Designing a nanobody against calmodulin-lysine N-methyltransferase

A binder that lies along an exposed β-strand must satisfy the strand's backbone hydrogen bonds while fitting the nonpolar and charged side chains around it. This is the problem posed by the chosen site on calmodulin-lysine N-methyltransferase from Xanthomonas oryzae, where helices and loops flank such a strand. All structures and binding outcomes here are computational predictions, with nothing measured.

Target sequence: MVFEKVFQGRLFGQVWPAGQLLAEAMATRAIEGKRILELGCGLGLASLVLRRRGADVVASDYHPLAEVFLAYNAALNALKSVPYRRLDWDAGAQNMGQFDMIIASDVLYETRHASMLAKLIPELAKPSCEIVISDPGRGNANALRACWPTSASR

Starting nanobody: QVQLQESGGGLVQAGGSLRLTCALSERSFSLDAMGWFRQPPGKEREFVASLEVEDGETHYTDSVKGRFTISRDNAENTLYLQMNSLKTEDTAVYYCAALKMRPGGVIVMKFYWGQGTQVTVSS

Here is the predicted structure of the unmutated complex.
Amino acid sequence: MVFEKVFQGRLFGQVWPAGQLLAEAMATRAIEGKRILELGCGLGLASLVLRRRGADVVASDYHPLAEVFLAYNAALNALKSVPYRRLDWDAGAQNMGQFDMIIASDVLYETRHASMLAKLIPELAKPSCEIVISDPGRGNANALRACWPTSASR
Amino acid sequence: QVQLQESGGGLVQAGGSLRLTCALSERSFSLDAMGWFRQPPGKEREFVASLEVEDGETHYTDSVKGRFTISRDNAENTLYLQMNSLKTEDTAVYYCAALKMRPGGVIVMKFYWGQGTQVTVSS
């Protein structure tokens, strides 16, 4: 498990199964030349894994404490701070630029959240963007099938 | 790696028809959805039509309903866009697109795009 093998249990906060799955996927996926965004990062375990690998990653969440916990956990593990943006999904992309990969864990447990992501992701995604979502099987993933990138990459 | 190549664009007078063709590097069975998008001069790329691979369900933007039809061939190597009753507002670069979605505890969605074909509708 990434929590035990990579961080040796040095994370402040609770690690949920979906967050662990996403982090394990991020430990091995290709990251070269990719600008990566984590939506709803919580503790930011996946972003910390990516940061350790030297990825160009930005973490985001709505809750103001997410930035504090992310910074604290980066320091606990001798990592440089992870770039962070507070992001309210109702407010749109808010000049964040565009990304080659968008990742999230445990963000589809309500239909409302899937619909909000279906509107937000097209604004943040480069045309060839990969979207990687860890979901415990709650059945709301079909709404994301409409998340076509609509902005031209310049 | 899915590769897409559009053809069939050109110059046409308003009221005319064109049929766009998109050659697929793999059979459409392996995809989750396919679609057509367009980029009008000076504007962002916009949705035109889509086709869900599993059940064949189609969707269209309002401005093309009743005039455009998305379809695929029996060999599943080709996606079409039949465009009838063309208007000057339909002038754009048209892009073929595909979605590949890998289910599981970690869902991976990838989008693939062609290089585009120009459609110009003159009055």

Numbering is sequential along each chain rather than by an antibody scheme. Target residues are always marked as such, and all others belong to the nanobody. Initially, CDR3 pairs with the backbone of target I131, I133 and D135, nonpolar side chains surround target W148, and D32 and E52 form salt bridges with target R145. Each design modifies the baseline, the best sequence so far.

1. A98P+G104I+G105S alters CDR3, where A98 grazes target W148, G104 has no stable contact and G105 hydrogen-bonds to the backbone of target D135. The change is computed to be strongly unfavorable. No reliable binding mode emerges, perhaps because adding proline and removing glycines restricts the loop's shape.

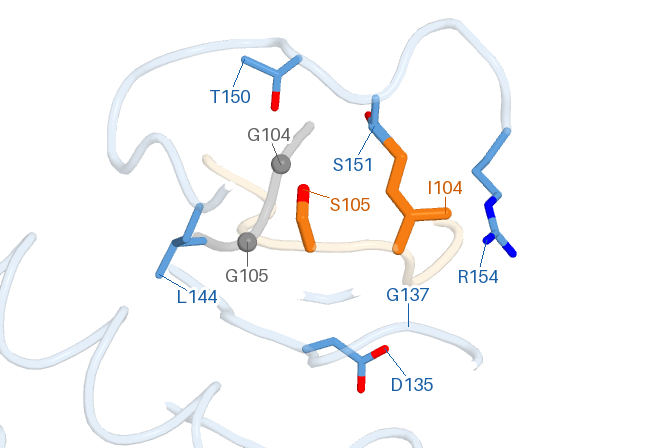
G105S and G104I near target D135 and G137, with old side chains gray, new ones orange and target residues blue. Only one of the repeated predictions is pictured each time, with dashes for its possible hydrogen bonds; the text follows the consensus of the predictions, so the two can differ.

2. In A33T+G35R+V106I+F111A, the original A33 and G35 border target W148, V106 meets target L21 and A25, and F111 lies against target I131, C147, W148 and P149. Predicted affinity falls. R35 gains a hydrogen bond to the backbone of target R145, but A111 retains only the tryptophan contact, suggesting lost nonpolar burial.

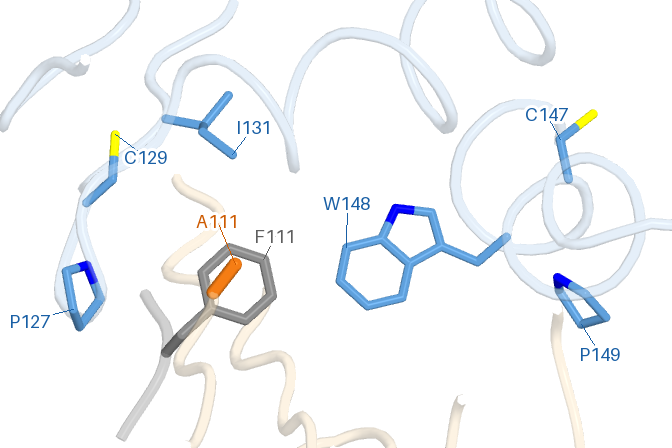
F111A beside target I131, C147, W148 and P149.

3. L99F+V106G+F111T replaces L99, which rests against target R145 and W148, along with the same valine and phenylalanine. The modelled interface deteriorates sharply. The complex cannot be placed with confidence; stripping nonpolar surface from both ends of the paired strand is a plausible cause.

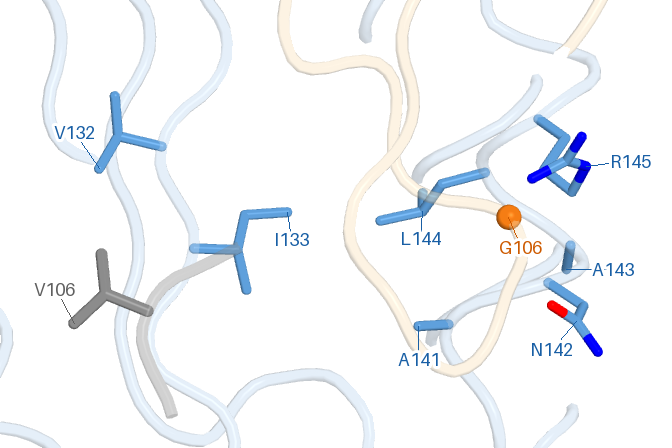
V106G, laid onto the earlier design's pose, with target V132, I133 and L144.

4. G35L+M101F+I107V+V108L changes G35, M101 (against target R145), I107 (paired with target I133) and V108 (against target R29 and V132). The combination is predicted to be severely damaging. Without a dependable model of the complex, no contact explains why.

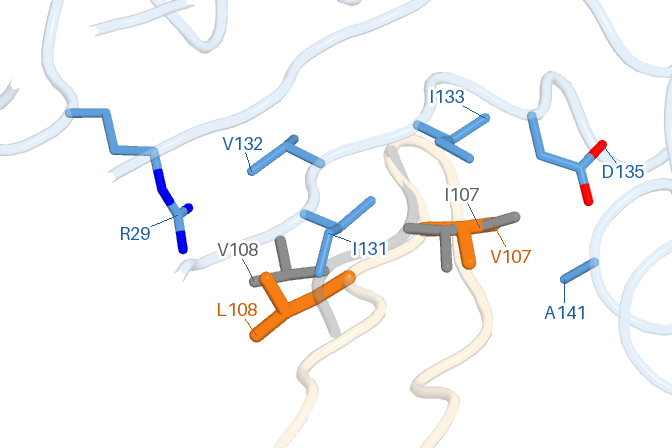
I107V and V108L near target R29, V132 and I133.

5. A98G+L99T+G105R revisits two neighbors of target W148 and the glycine bonded to target D135. The result is predicted to be deleterious. R105 keeps that bond and reaches target L21, but T99 loses target R145. The nanobody also moves, bringing E44 near target E123, where like charges may repel.

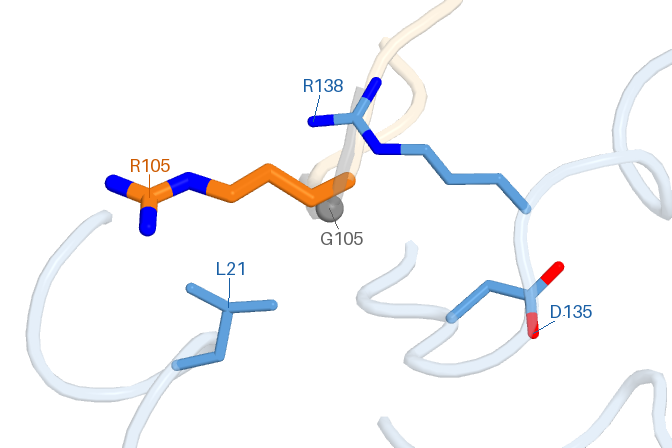
G105R with target L21, D135 and R138.

6. G35I+G105A+F111L substitutes the glycines beside target W148 and D135, and the phenylalanine spanning target I131 to P149. Predicted affinity drops. In a displaced complex, L111 bonds to the backbone of target C129 but keeps only target W148 of its former partners. I35 finds no stable partner, so probably offers little compensation.

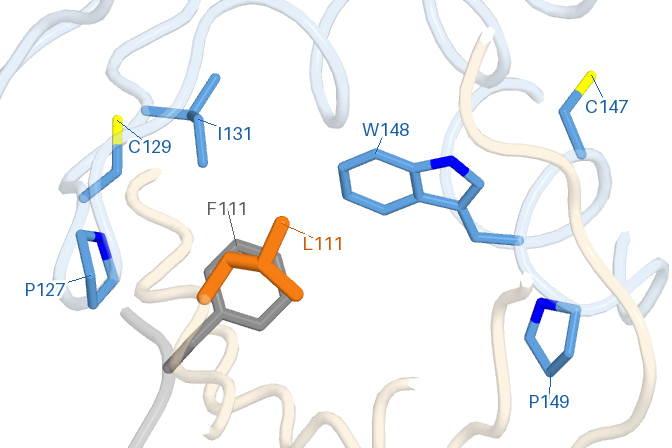
F111L among target C129, I131 and W148.

7. E52D+V108I+M109I shortens the acid paired with target R145 and changes two strand residues: V108, against target R29 and V132, and M109, against target I131 and L144. The set is predicted to be neutral, and the baseline stays. As the nanobody repositions, D52 loses the salt bridge, while I108 adds target E130 and I109 trades target L144 for A143 and C147. Gains and losses may cancel.

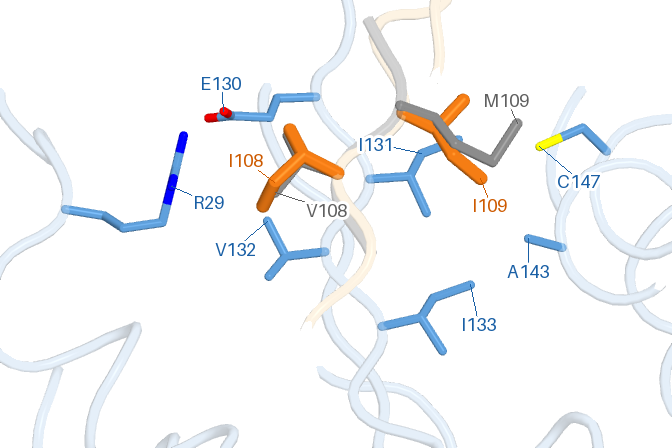
M109I and V108I with target E130, I131, V132 and C147.

8. V106L+I107L+M109I exchanges aliphatic residues that face target L21 and A25, pair with target I133, and touch target I131 and L144, respectively. The modelled interface improves, making this the baseline. In an adjusted orientation, L106 meets target A25, V132 and S134, L107 adds side-chain contact with target I133 and A143, and I109 keeps its backbone pairing. Closer nonpolar fit along the strand plausibly outweighs the lost salt bridge from E52.

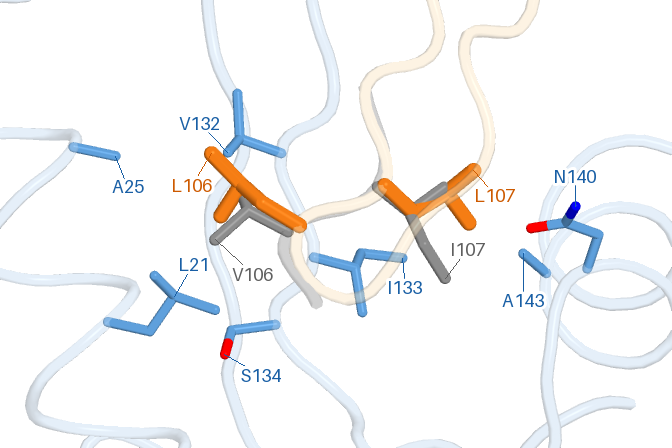
V106L and I107L with target A25, V132, I133 and S134.

9. G35P+S50R+E52L+L107A changes G35 and S50, both marginal to target W148, E52, now marginal to target L144, and the leucine against target I133 and A143. These mutations are predicted to be tolerated, without gain, and are not kept. A107 preserves only the backbone bond, but R50 and L52 both reach target W148, possibly offsetting the loss.

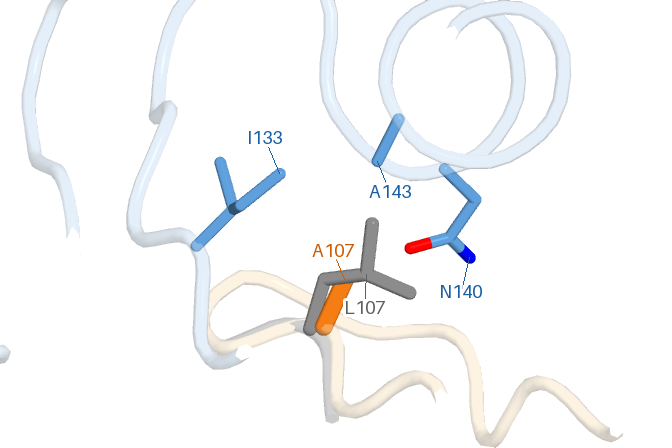
L107A beside target I133, N140 and A143.

10. D32S+A33N+G104S involves D32, now without a stable partner, A33, against target W148, and G104, which brushes target N140. Predicted affinity falls steeply. Although N33 touches target R145 and W148, P103 loses target N140 and G105 loses its bond to target D135. Replacing the glycine may distort the loop tip.

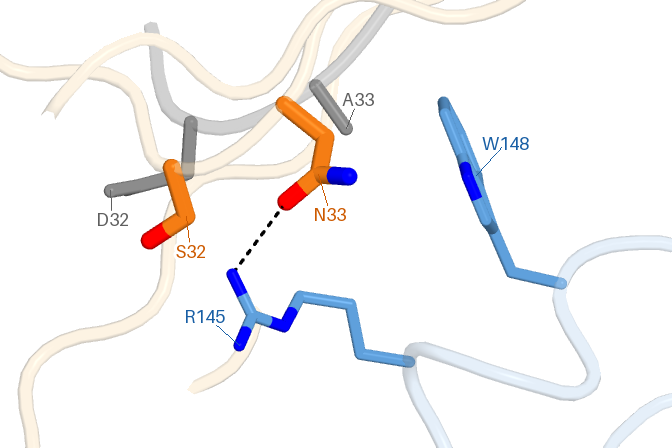
A33N and D32S near target R145 and W148.

11. A33N+L106V+V108L+F111Q changes residues touching, in order, target W148; target A25, V132 and S134; target E130; and target A125, C129 and W148. This is computed to be unfavorable. V106 reaches only target L21, and L108 moves to target R29. Q111 hydrogen-bonds to the backbone of target C147 but leaves the tryptophan, probably a poor exchange for aromatic packing.

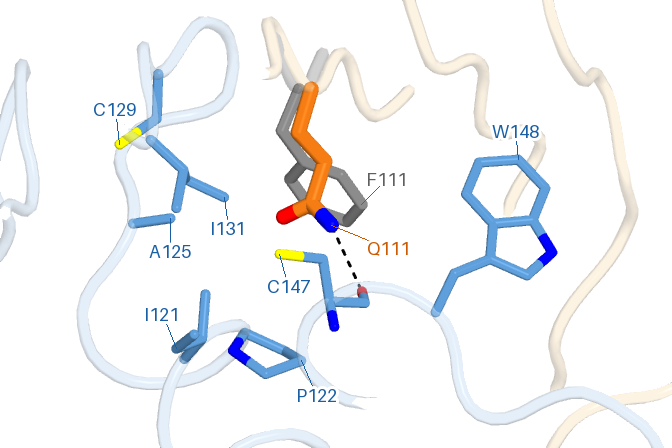
F111Q with target A125, C129, I131, C147 and W148.

12. G104E+G105S+F111I replaces the glycines near target N140 and D135 and the ring against target A125 and W148. The design is predicted to be highly deleterious. E104 forms a salt bridge with target R29, yet S105 loses the backbone bond and I111 settles on target I131. Both ends of the paired strand appear less well seated.

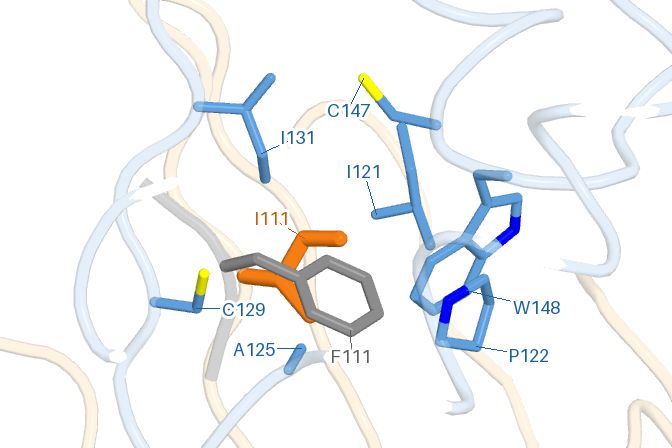
F111I with target A125, C129, I131 and W148.

13. A33N+G35I+K100R+P103R changes A33 and G35 beside target W148, the noncontacting K100, and P103, against target N140. The combination is predicted to be advantageous and becomes the baseline. I35 now meets target W148, and D32 and M101 engage target R145, while the other new side chains make little or no contact. Isoleucine may fill space beside the tryptophan, although it did not in design 6, so context seems important.

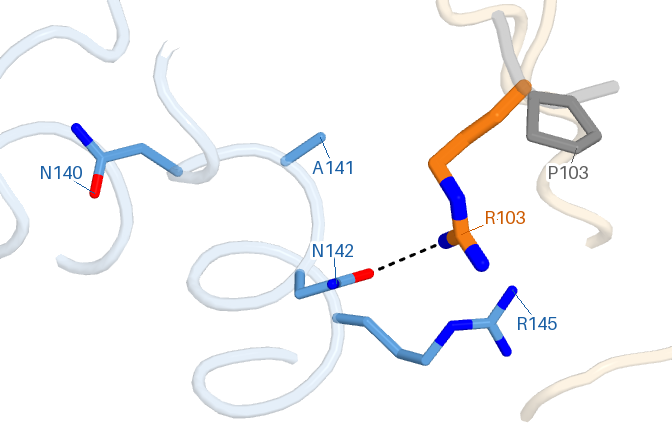
P103R near target N140, A141 and R145.

14. L99E+L107I+F111M replaces residues lying against target W148, against target I133 and A141, and against target P122, A125 and W148, respectively. The modelled interface deteriorates markedly. I107 keeps only its backbone bond, M111 loses target P122 and A125, and the reoriented nanobody loses its salt bridges to target R145 and E130. Placing the E99 carboxylate against the tryptophan may also carry a desolvation cost.

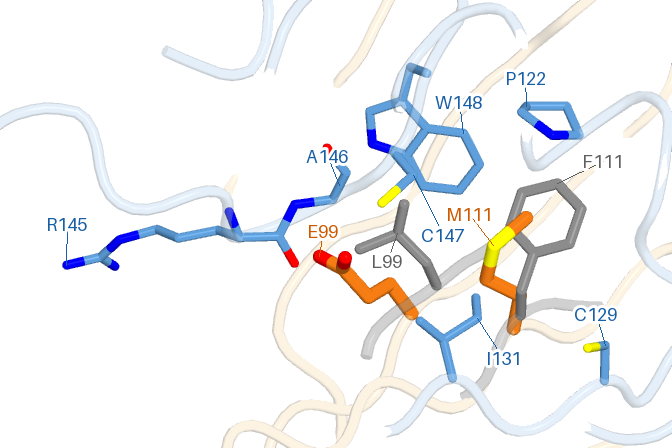
F111M and L99E with target P122, I131 and W148.

15. N33G+E57D+R103Y+L106F alters the noncontacting N33 and E57, R103 at the edge of target A141, and L106, against target L21, V132 and S134. The outcome is computed to be very unfavorable. Y103 reaches target R138, and F106 trades target L21 for A25. These modest differences do not explain so large a decline.

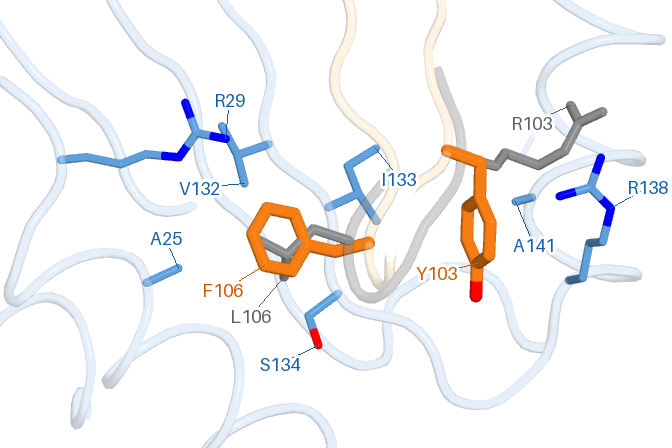
L106F and R103Y with target A25, V132, S134 and R138.

16. L31I+D32S+M34V lies in CDR1, and of these residues only D32 touches the target, through a salt bridge with target R145. Predicted affinity rises, and the mutations are kept. None of the new side chains makes stable contact, but N33 now hydrogen-bonds to the backbone of target R145 and E52 lies against that residue. The benefit may come indirectly from reshaping CDR1.

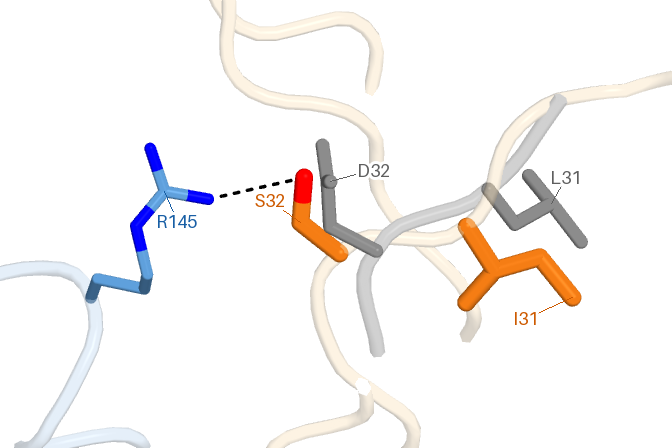
D32S and L31I near target R145.

Design 16 is the best overall, carrying the mutations of designs 8, 13 and 16. Its interface is modelled with confidence, and its predicted binding is far better than that of the starting nanobody.

Final nanobody: QVQLQESGGGLVQAGGSLRLTCALSERSFSISNVIWFRQPPGKEREFVASLEVEDGETHYTDSVKGRFTISRDNAENTLYLQMNSLKTEDTAVYYCAALRMRRGGLLVIKFYWGQGTQVTVSS

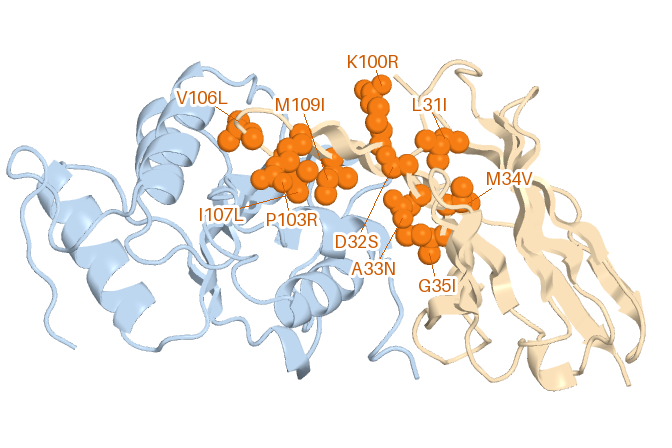
The final complex, with the target pale blue, the nanobody pale orange and side chains that differ from the start as orange spheres.

Since mutations always came in groups, preferences at single positions remain inferences. The predictions favor a CDR3 strand in which L107, I109, F111 and W113 pair with the backbone of target I133, I131, C129 and P127. Medium aliphatic side chains suit positions 106 to 109, although alanine at 107 is tolerated alongside other changes. They also favor nonpolar cover for target W148, P149 and P122, shared among I35, F37, F47, L99 and the aromatic F111. K110 supplies a salt bridge to target E130, whereas target R145 can be served by packing and the backbone-directed hydrogen bond from N33, without an acid at position 32.

The predictions argue against replacing F111, L99, G104 or G105, since every design that does so fares worse, and against trading nonpolar fit or backbone pairing for an isolated polar contact.